The binder, a nanobody, covers a largely helical surface on a NifU C-terminal domain-containing protein of the NIF iron-sulfur cluster assembly system. This surface comprises a hydrophobic patch, a charged rim and an adjoining cysteine-bearing loop. All structures and outcomes are computed, and none is measured experimentally.

Target sequence: MQDKVKDVLDKVRPYLVRDGGNVELVGIEGGTVKVKLVGACAGCPHSQMTLKNGIEKILKQEIPEVTEVVAV

Starting nanobody: QVQLQESGGGLVQAGGSLRLSCAASGSTDSIDETGWYRQAPGKEREQVAGILSDGSTDYADSVKGRFTISRDNDTVYLQMNSLKPEDTAVYYCAALIVGDSVDEPFERYWGQGTQVTVSS

Structure prediction before any mutation:
């Protein structure tokens, strides 16, 4: 699962980097994927939530074993 | 496509107020969040405020209590009160659209920026 998560995040990352941000994989515990939003993406909690929800939607789509994504 | 036009920047004395406007046009019904960002010389761009499509708002700690984001139709405002010299920056409005596909997971559109200068 970790390799699949990294592959998906690598596809998403250019869109965040274009806007001055980035995403880091912090860890995976069961079906929970922990990410850290950095740079311009680390601003307001609602902006982090919107980005986290978008990443979560894509990860669940690509990797059925993913049950949730949390931003740390 | 979304186009954003900022206005309302300028020079103001410390303790003063400014109101920035961000007029959106194009596919505005698709916007999930509109935010205000700022970038001072030599620093990274930071988000200072955001407003979601459902009207929920949030702020960076550095501006909380002083800045208010609001929306009227396709125009988003940033009311900036009790301005400090540290608030001096180019202010950008940005619209975020969350996509449905790993091939295009996010679309973000930026305005041209408006300068805010706060003198002591």
């Amino acid at each position: 699962m970790q390799d699949k998560v990294k592959d998906v995040l690598d596809k998403v990352r250019p869109y965040l980097v274009r806007d001055g941000g980035n995403v880091e994989l912090v860890g995976i515990e069961g079906g929970t994927v922990k990410v850290k939003l950095v740079g311009a993406c680390a601003g307001c909690p609602h902006s982090q939530m919107t980005l986290k929800n978008g990443i979560e939607k894509i990860l669940k789509q690509e990797i059925p074993e993913v049950t949730e994504v949390v931003a740390v | 496509q979304v186009q954003l036009q900022e206005s309302g920047g300028g020079l103001v004395q410390a303790g003063g107020s400014l109101r920035l406007s961000c007029a959106a046009s194009g596919s505005t019904d698709s916007i999930d969040e509109t935010g205000w960002y700022r970038q001072a010389p030599g620093k990274e761009r930071e988000q200072v405020a955001g407003i979601l499509s459902d009207g929920s708002t949030d702020y960076a700690d550095s501006v909380k209590g002083r800045f208010t984001i609001s929306r009227d139709n396709d125009t988003v405002y940033l009311q900036m009160n009790s301005l400090k010299p540290e608030d001096t920056a180019v202010y950008y409005c940005a619209a975020l659209i969350v996509g449905d596909s790993v091939d295009e997971p996010f679309e973000r559109y930026w305005g041209q920026g408006t300068q805010v200068t706060v003198s002591s």

Numbering is sequential along each chain. In the starting model, the nanobody's CDR3 lies across the target's V12, Y15, L16, L51, I55 and I58, while CDR1, CDR2 and the framework meet target residues from C44 to T50. Every mutation is in the nanobody, and each mutant derives from the best design so far, called the parent.

## Mutant 1

Judged against the parent, the D100→N, E107→D mutant has a predicted hold that is neither firmer nor looser. In CDR3, N100 trades a salt bridge with target K57 for a hydrogen bond and keeps its backbone hydrogen bond to target Q61. D107 grazes target R18, where E107 had no steady contact. The charge at 100 appears dispensable in this pairing, and the parent stays.

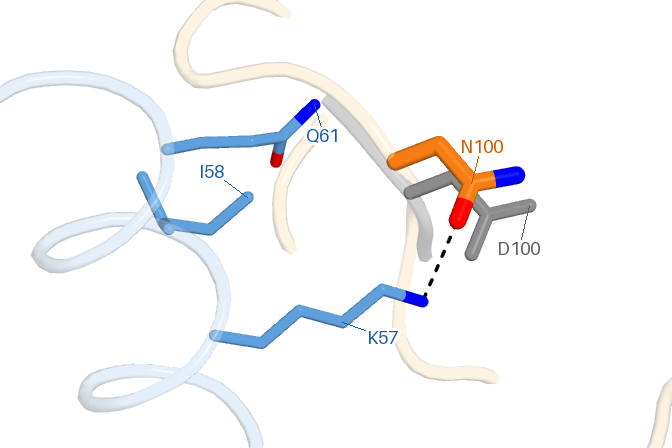
D100→N near target K57, I58 and Q61, with the old side chain gray, the new one orange and target residues blue. These views use one predicted model apiece and draw its polar contacts as dashes; only those that persist from model to model count as bonds in the text.

## Mutant 2

The binder bearing D32→S and L96→K is predicted to engage the target less tightly than the parent. D32 in CDR1 only brushes target T50, whereas L96 in CDR3 rests against target T50 and L51. Placing a charge in that largely nonpolar contact may be costly, but the mutant's pose is too uncertain to tell.

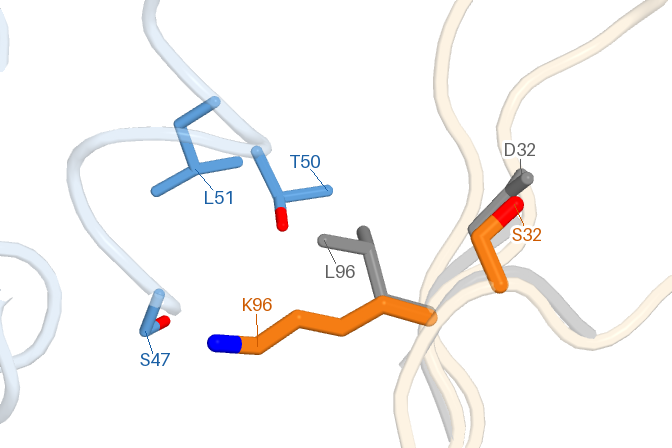
L96→K and D32→S, overlaid on the parent's pose, near target S47, T50 and L51.

## Mutant 3

Together, D32→L, E33→N and P105→M render the modelled binder less sticky toward the target. In the parent, E33 of CDR1 hydrogen-bonds to target T50, and P105 of CDR3 sits against target V12 and Y15. Asparagine may fall short, and methionine lacks proline's backbone constraint, though no reliable pose confirms either inference.

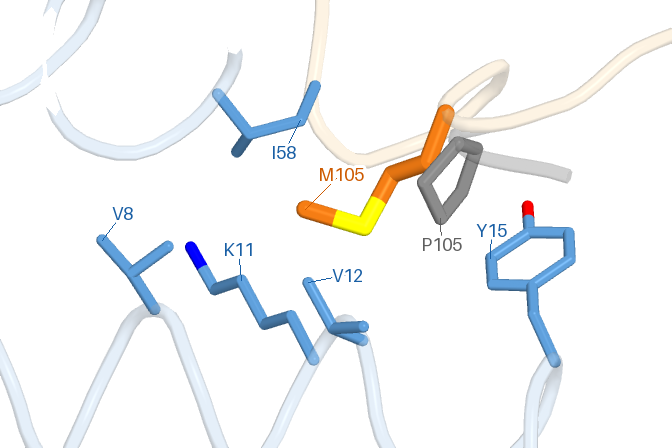
P105→M near target V8, K11, V12, Y15 and I58.

## Mutant 4

With S56→D and P105→D, the predicted hold is looser than the parent's. S56 in CDR2 makes only marginal contact with target H46. The mutant's placement is unresolved, but a carboxylate is plausibly a poor substitute for proline against the nonpolar surfaces of target V12 and Y15.

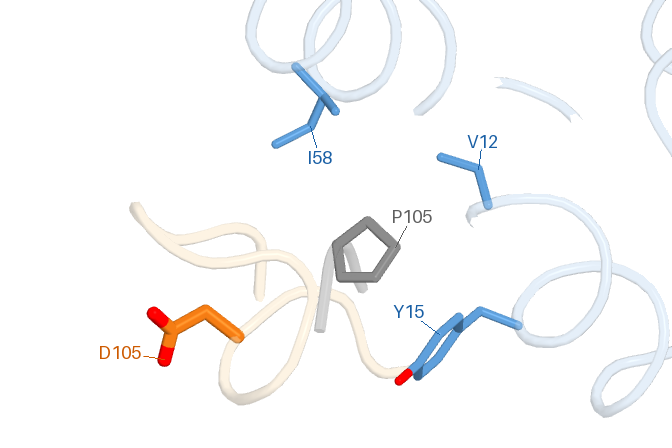
P105→D, overlaid on the parent's pose, near target V12, Y15 and I58.

## Mutant 5

The binder carrying T57→I, G99→L and E104→N is expected to engage about as tightly as the parent. The original residues, T57 in CDR2 and the others in CDR3, merely skim target H46, K57 and Y15, respectively. Such peripheral positions may have little to lose, although the new contacts are uncertain. The parent is retained.

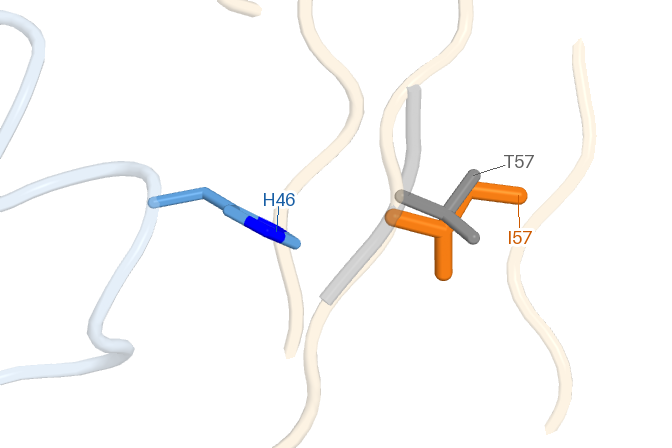
T57→I beside target H46.

## Mutant 6

L52→I and D103→G leave the modelled binder no more or less sticky. L52 in CDR2 leans on target H46, and isoleucine preserves its size and hydrophobicity. D103 in CDR3 bonds to target Y15 through its backbone, which glycine could also do. No dependable pose verifies this, and neither mutation is kept.

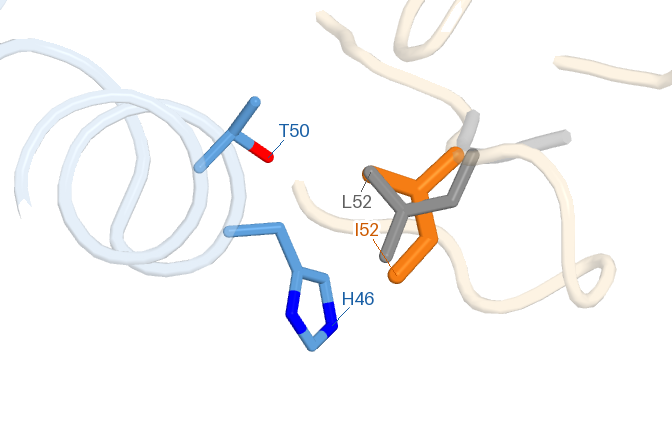
L52→I near target H46 and T50.

## Mutant 7

Compared with the parent, the CDR3 mutant V98→T, V102→T has an essentially unchanged predicted hold. T98 settles against target G54, which valine only grazed. T102 keeps valine's contact with target K11 but loses target I58 and E62, and the nanobody's D100 loses its backbone bond to target Q61. Gains and losses may cancel, and the parent remains.

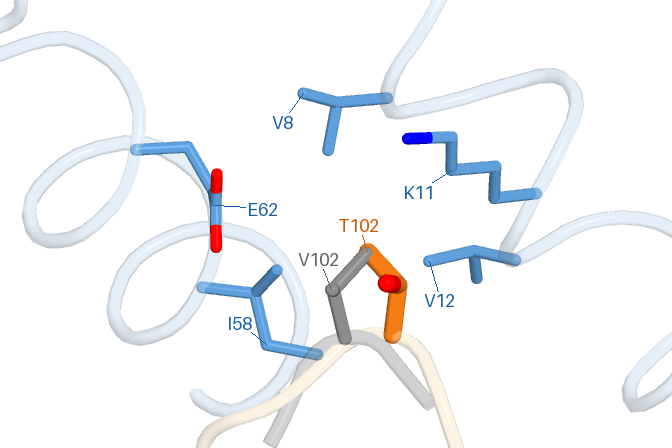
V102→T near target V8, K11, V12, I58 and E62.

## Mutant 8

The binder bearing L52→E, F106→E and R108→H is predicted to engage less tightly than the parent. In CDR3, F106 normally nestles among target V12, L16, L51, G54 and I55, and R108 forms a salt bridge with target D19. Glutamate suits that hydrophobic patch poorly, and histidine is shorter than arginine and mostly uncharged. Either could explain the loss, as could E52, since the pose is undetermined.

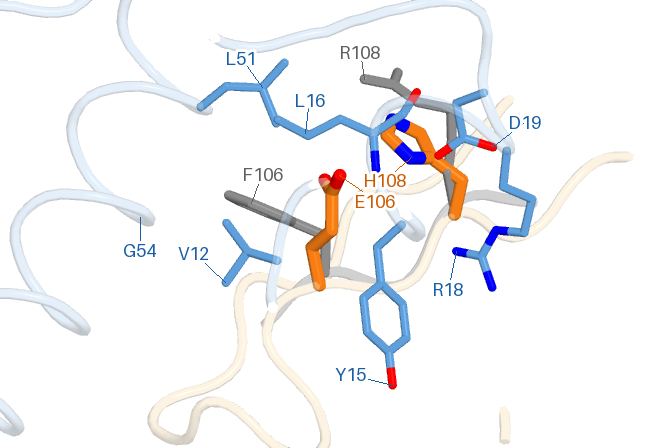
F106→E and R108→H near target V12, Y15, L16, R18, D19, L51 and G54.

## Mutant 9

T34→V, S56→K and D103→L together make the binder stickier in the prediction. The long side chain of K56 lies against target H46, which serine hardly reached. V34 in CDR1, like threonine, has no steady contact, and L103 preserves the backbone bond to target Y15.

Elsewhere in the nanobody, D58 gains hydrogen bonds to target H46 and the backbone of target S47, framework Q47 reaches target C41, and L96 loses contact with target T50. A closer fit around H46 may underlie the gain, though no single mutation can be credited. This mutant becomes the parent.

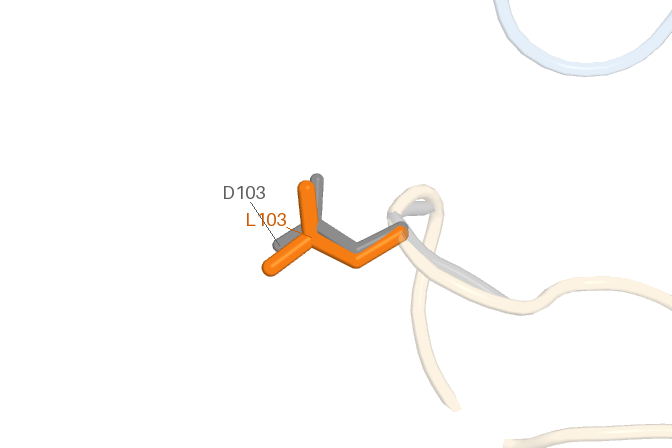
D103→L, with no target residue close enough to be drawn.

## Mutant 10

Against the new parent, the E33→Y, V102→A, L103→F mutant has a looser predicted hold. E33 now hydrogen-bonds to target S47, and V102 fits among target K11, I58 and E62. Tyrosine may crowd the first site and alanine underfill the second, but the mutant cannot be placed with confidence.

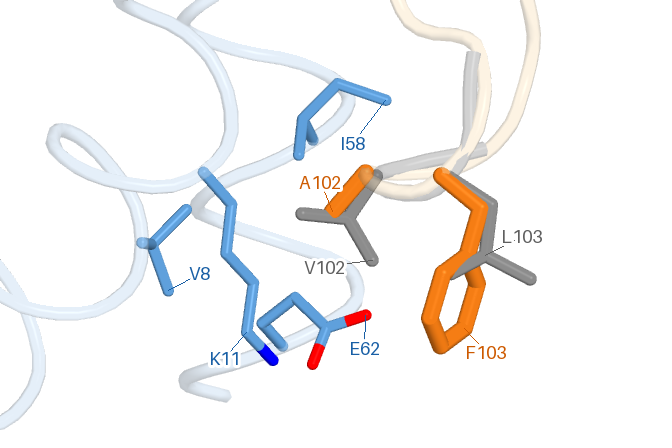
V102→A and L103→F near target V8, K11, I58 and E62.

## Mutant 11

The binder with V102→L and R108→N is expected to engage less tightly than the parent. Asparagine cannot reproduce arginine's salt bridge with target D19, and leucine may be too long for valine's niche beside target I58. Both explanations rest on the parent's contacts, because the mutant's pose is unreliable.

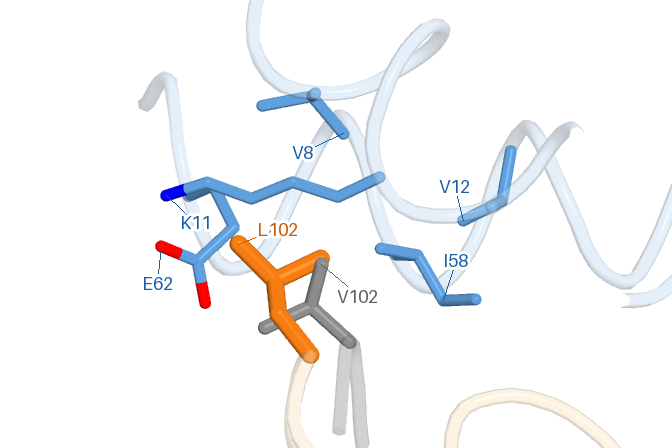
V102→L near target V8, K11, V12, I58 and E62.

## Mutant 12

V102→K and P105→W render the modelled binder less sticky. Lysine would bring a positive charge close to target K11, albeit also near target E62. Tryptophan would put a bulky ring where compact proline meets target V12 and Y15. Repulsion or crowding is plausible, but the geometry remains unsettled.

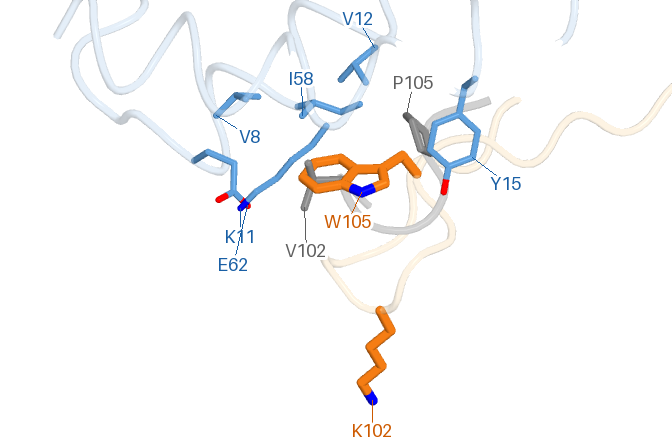
P105→W and V102→K near target V8, K11, V12, Y15, I58 and E62.

## Mutant 13

Judged against the parent, the S30→R, L103→D mutant has a firmer predicted hold. Position 30 in CDR1 has no steady target contact before or after, and the restored D103 makes the same backbone bond to target Y15 as leucine. The contacts do not explain the gain. This mutant becomes the parent, with V34 and K56 carried along.

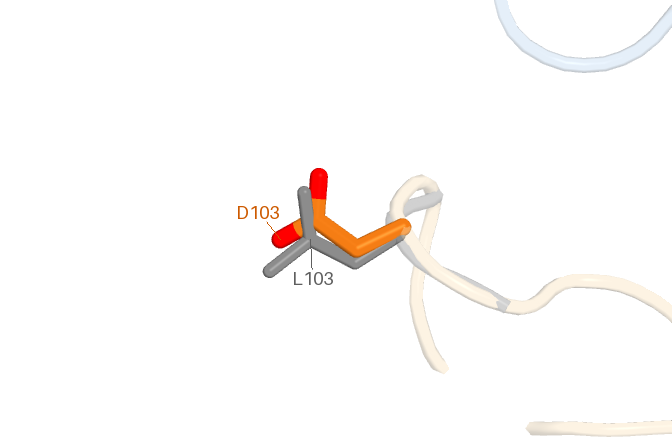
L103→D, with no target residue near enough to be shown.

## Mutant 14

The binder bearing L52→Q and Y59→F, both in CDR2, is predicted to engage far more tightly than the parent. Q52 maintains leucine's packing against target H46 and adds a hydrogen bond to target T50. F59, like tyrosine, only brushes target G43 and C44. The new bond is the likeliest explanation, although Q52 is not tested alone. Both mutations pass into the next parent.

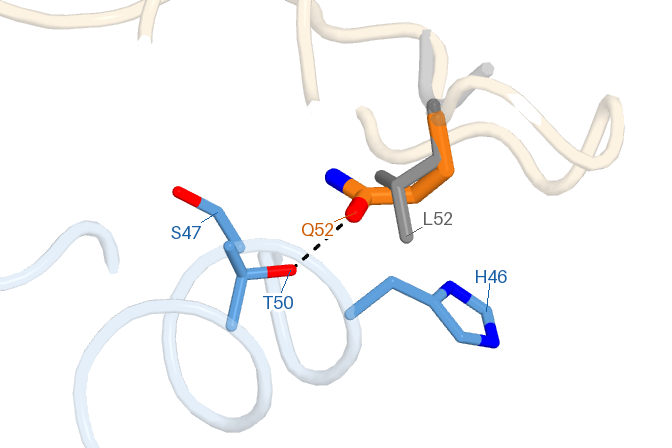
L52→Q near target H46, S47 and T50.

## Mutant 15

D32→F and Q52→N make the modelled binder far less sticky. Asparagine retains the amide but is one methylene shorter, so it may fail to span target H46 and T50. Phenylalanine also adds bulk where D32 skims target T50. Without a trustworthy pose, the effects cannot be separated.

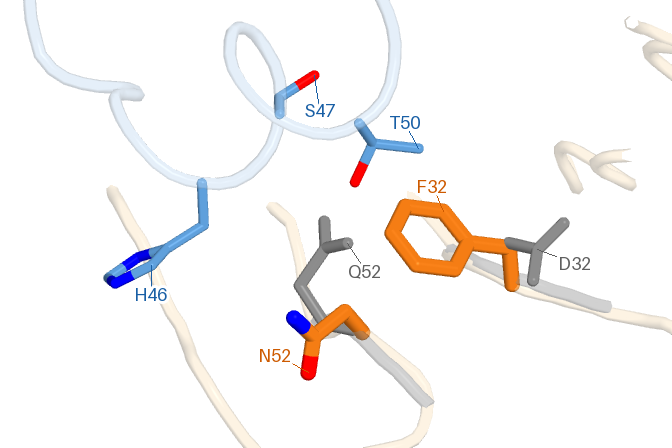
D32→F and Q52→N, overlaid on the parent's pose, near target H46, S47 and T50.

## Mutant 16

With K56→Y and D58→I, the predicted hold is far looser than the parent's. K56 rests on target H46, while D58 in CDR2 packs against target C44 and hydrogen-bonds to H46 and the backbone of target H46 and S47. Isoleucine's side chain cannot form hydrogen bonds, a likely cost, though the pose is uncertain and tyrosine may contribute.

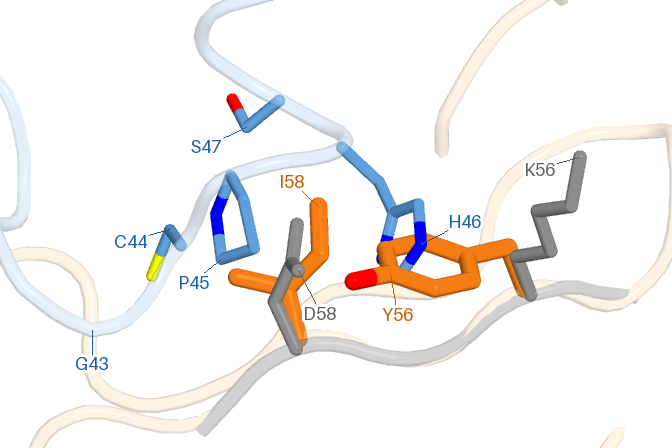
D58→I and K56→Y, overlaid on the parent's pose, near target G43, C44, P45, H46 and S47.

## Mutant 17

The binder carrying D58→M and P105→F is expected to engage far less tightly than the parent. F105 extends beyond target V12 and Y15 to L16, G54, I55 and I58, but M58 retains only packing against target H46, losing aspartate's hydrogen bonds.

The pose shifts, separating the nanobody's K56 from target H46 and its Q47 from target C41, while its E33 and L96 regain target T50. The added hydrophobic contact apparently fails to offset these disruptions, and the parent stands.

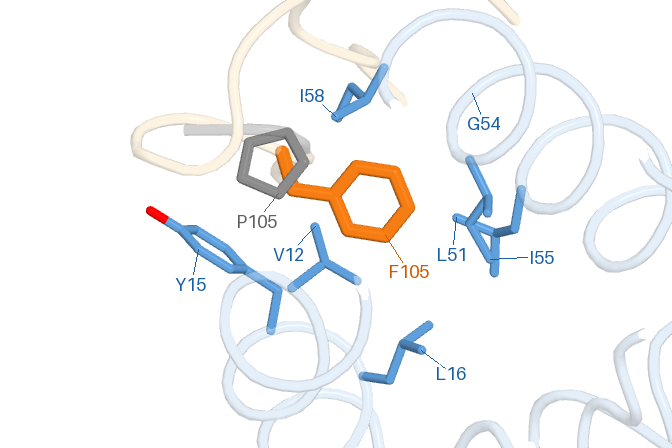
P105→F near target V12, Y15, L16, L51, G54, I55 and I58.

## The final design

The best design overall is mutant 14, which carries S30→R, T34→V, L52→Q, S56→K and Y59→F. Its interface is modelled with confidence, and its predicted binding is far stronger than that of the starting nanobody.

Final nanobody: QVQLQESGGGLVQAGGSLRLSCAASGSTDRIDEVGWYRQAPGKEREQVAGIQSDGKTDFADSVKGRFTISRDNDTVYLQMNSLKPEDTAVYYCAALIVGDSVDEPFERYWGQGTQVTVSS

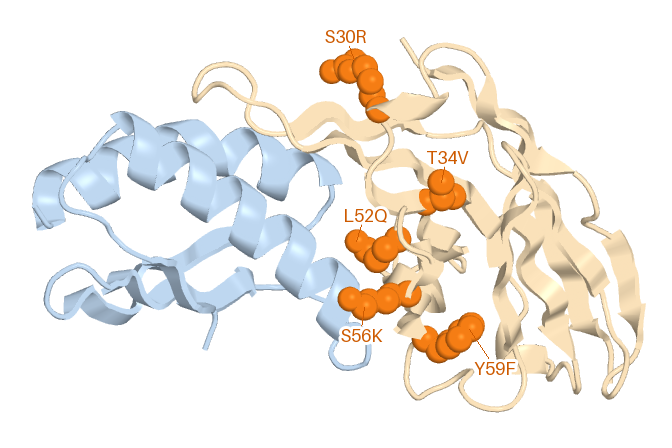
The whole final complex, with the target pale blue, the nanobody pale orange and side chains that differ from the start as orange spheres.

## What the predictions favor

Around target H46, S47 and T50, the predictions favor polar side chains with suitable reach. These are aspartate at binder position 58 for hydrogen bonding, glutamine at 52 to span H46 and T50, lysine at 56 against H46, and glutamate at 33 for S47.

On the hydrophobic patch, they favor the original CDR3 residues: aromatic F106, compact P105, and a small branched side chain at 102. At the rim, R108 complements target D19. D100 pairs with target K57, although asparagine seems tolerated, and position 103 contributes through its backbone.

Changes to avoid include hydrophobic residues at 58, a shorter amide at 52, charges at 96 or 106, and replacement of D32, P105 or R108. Each occurs only alongside other mutations, so these position-level preferences remain inferences.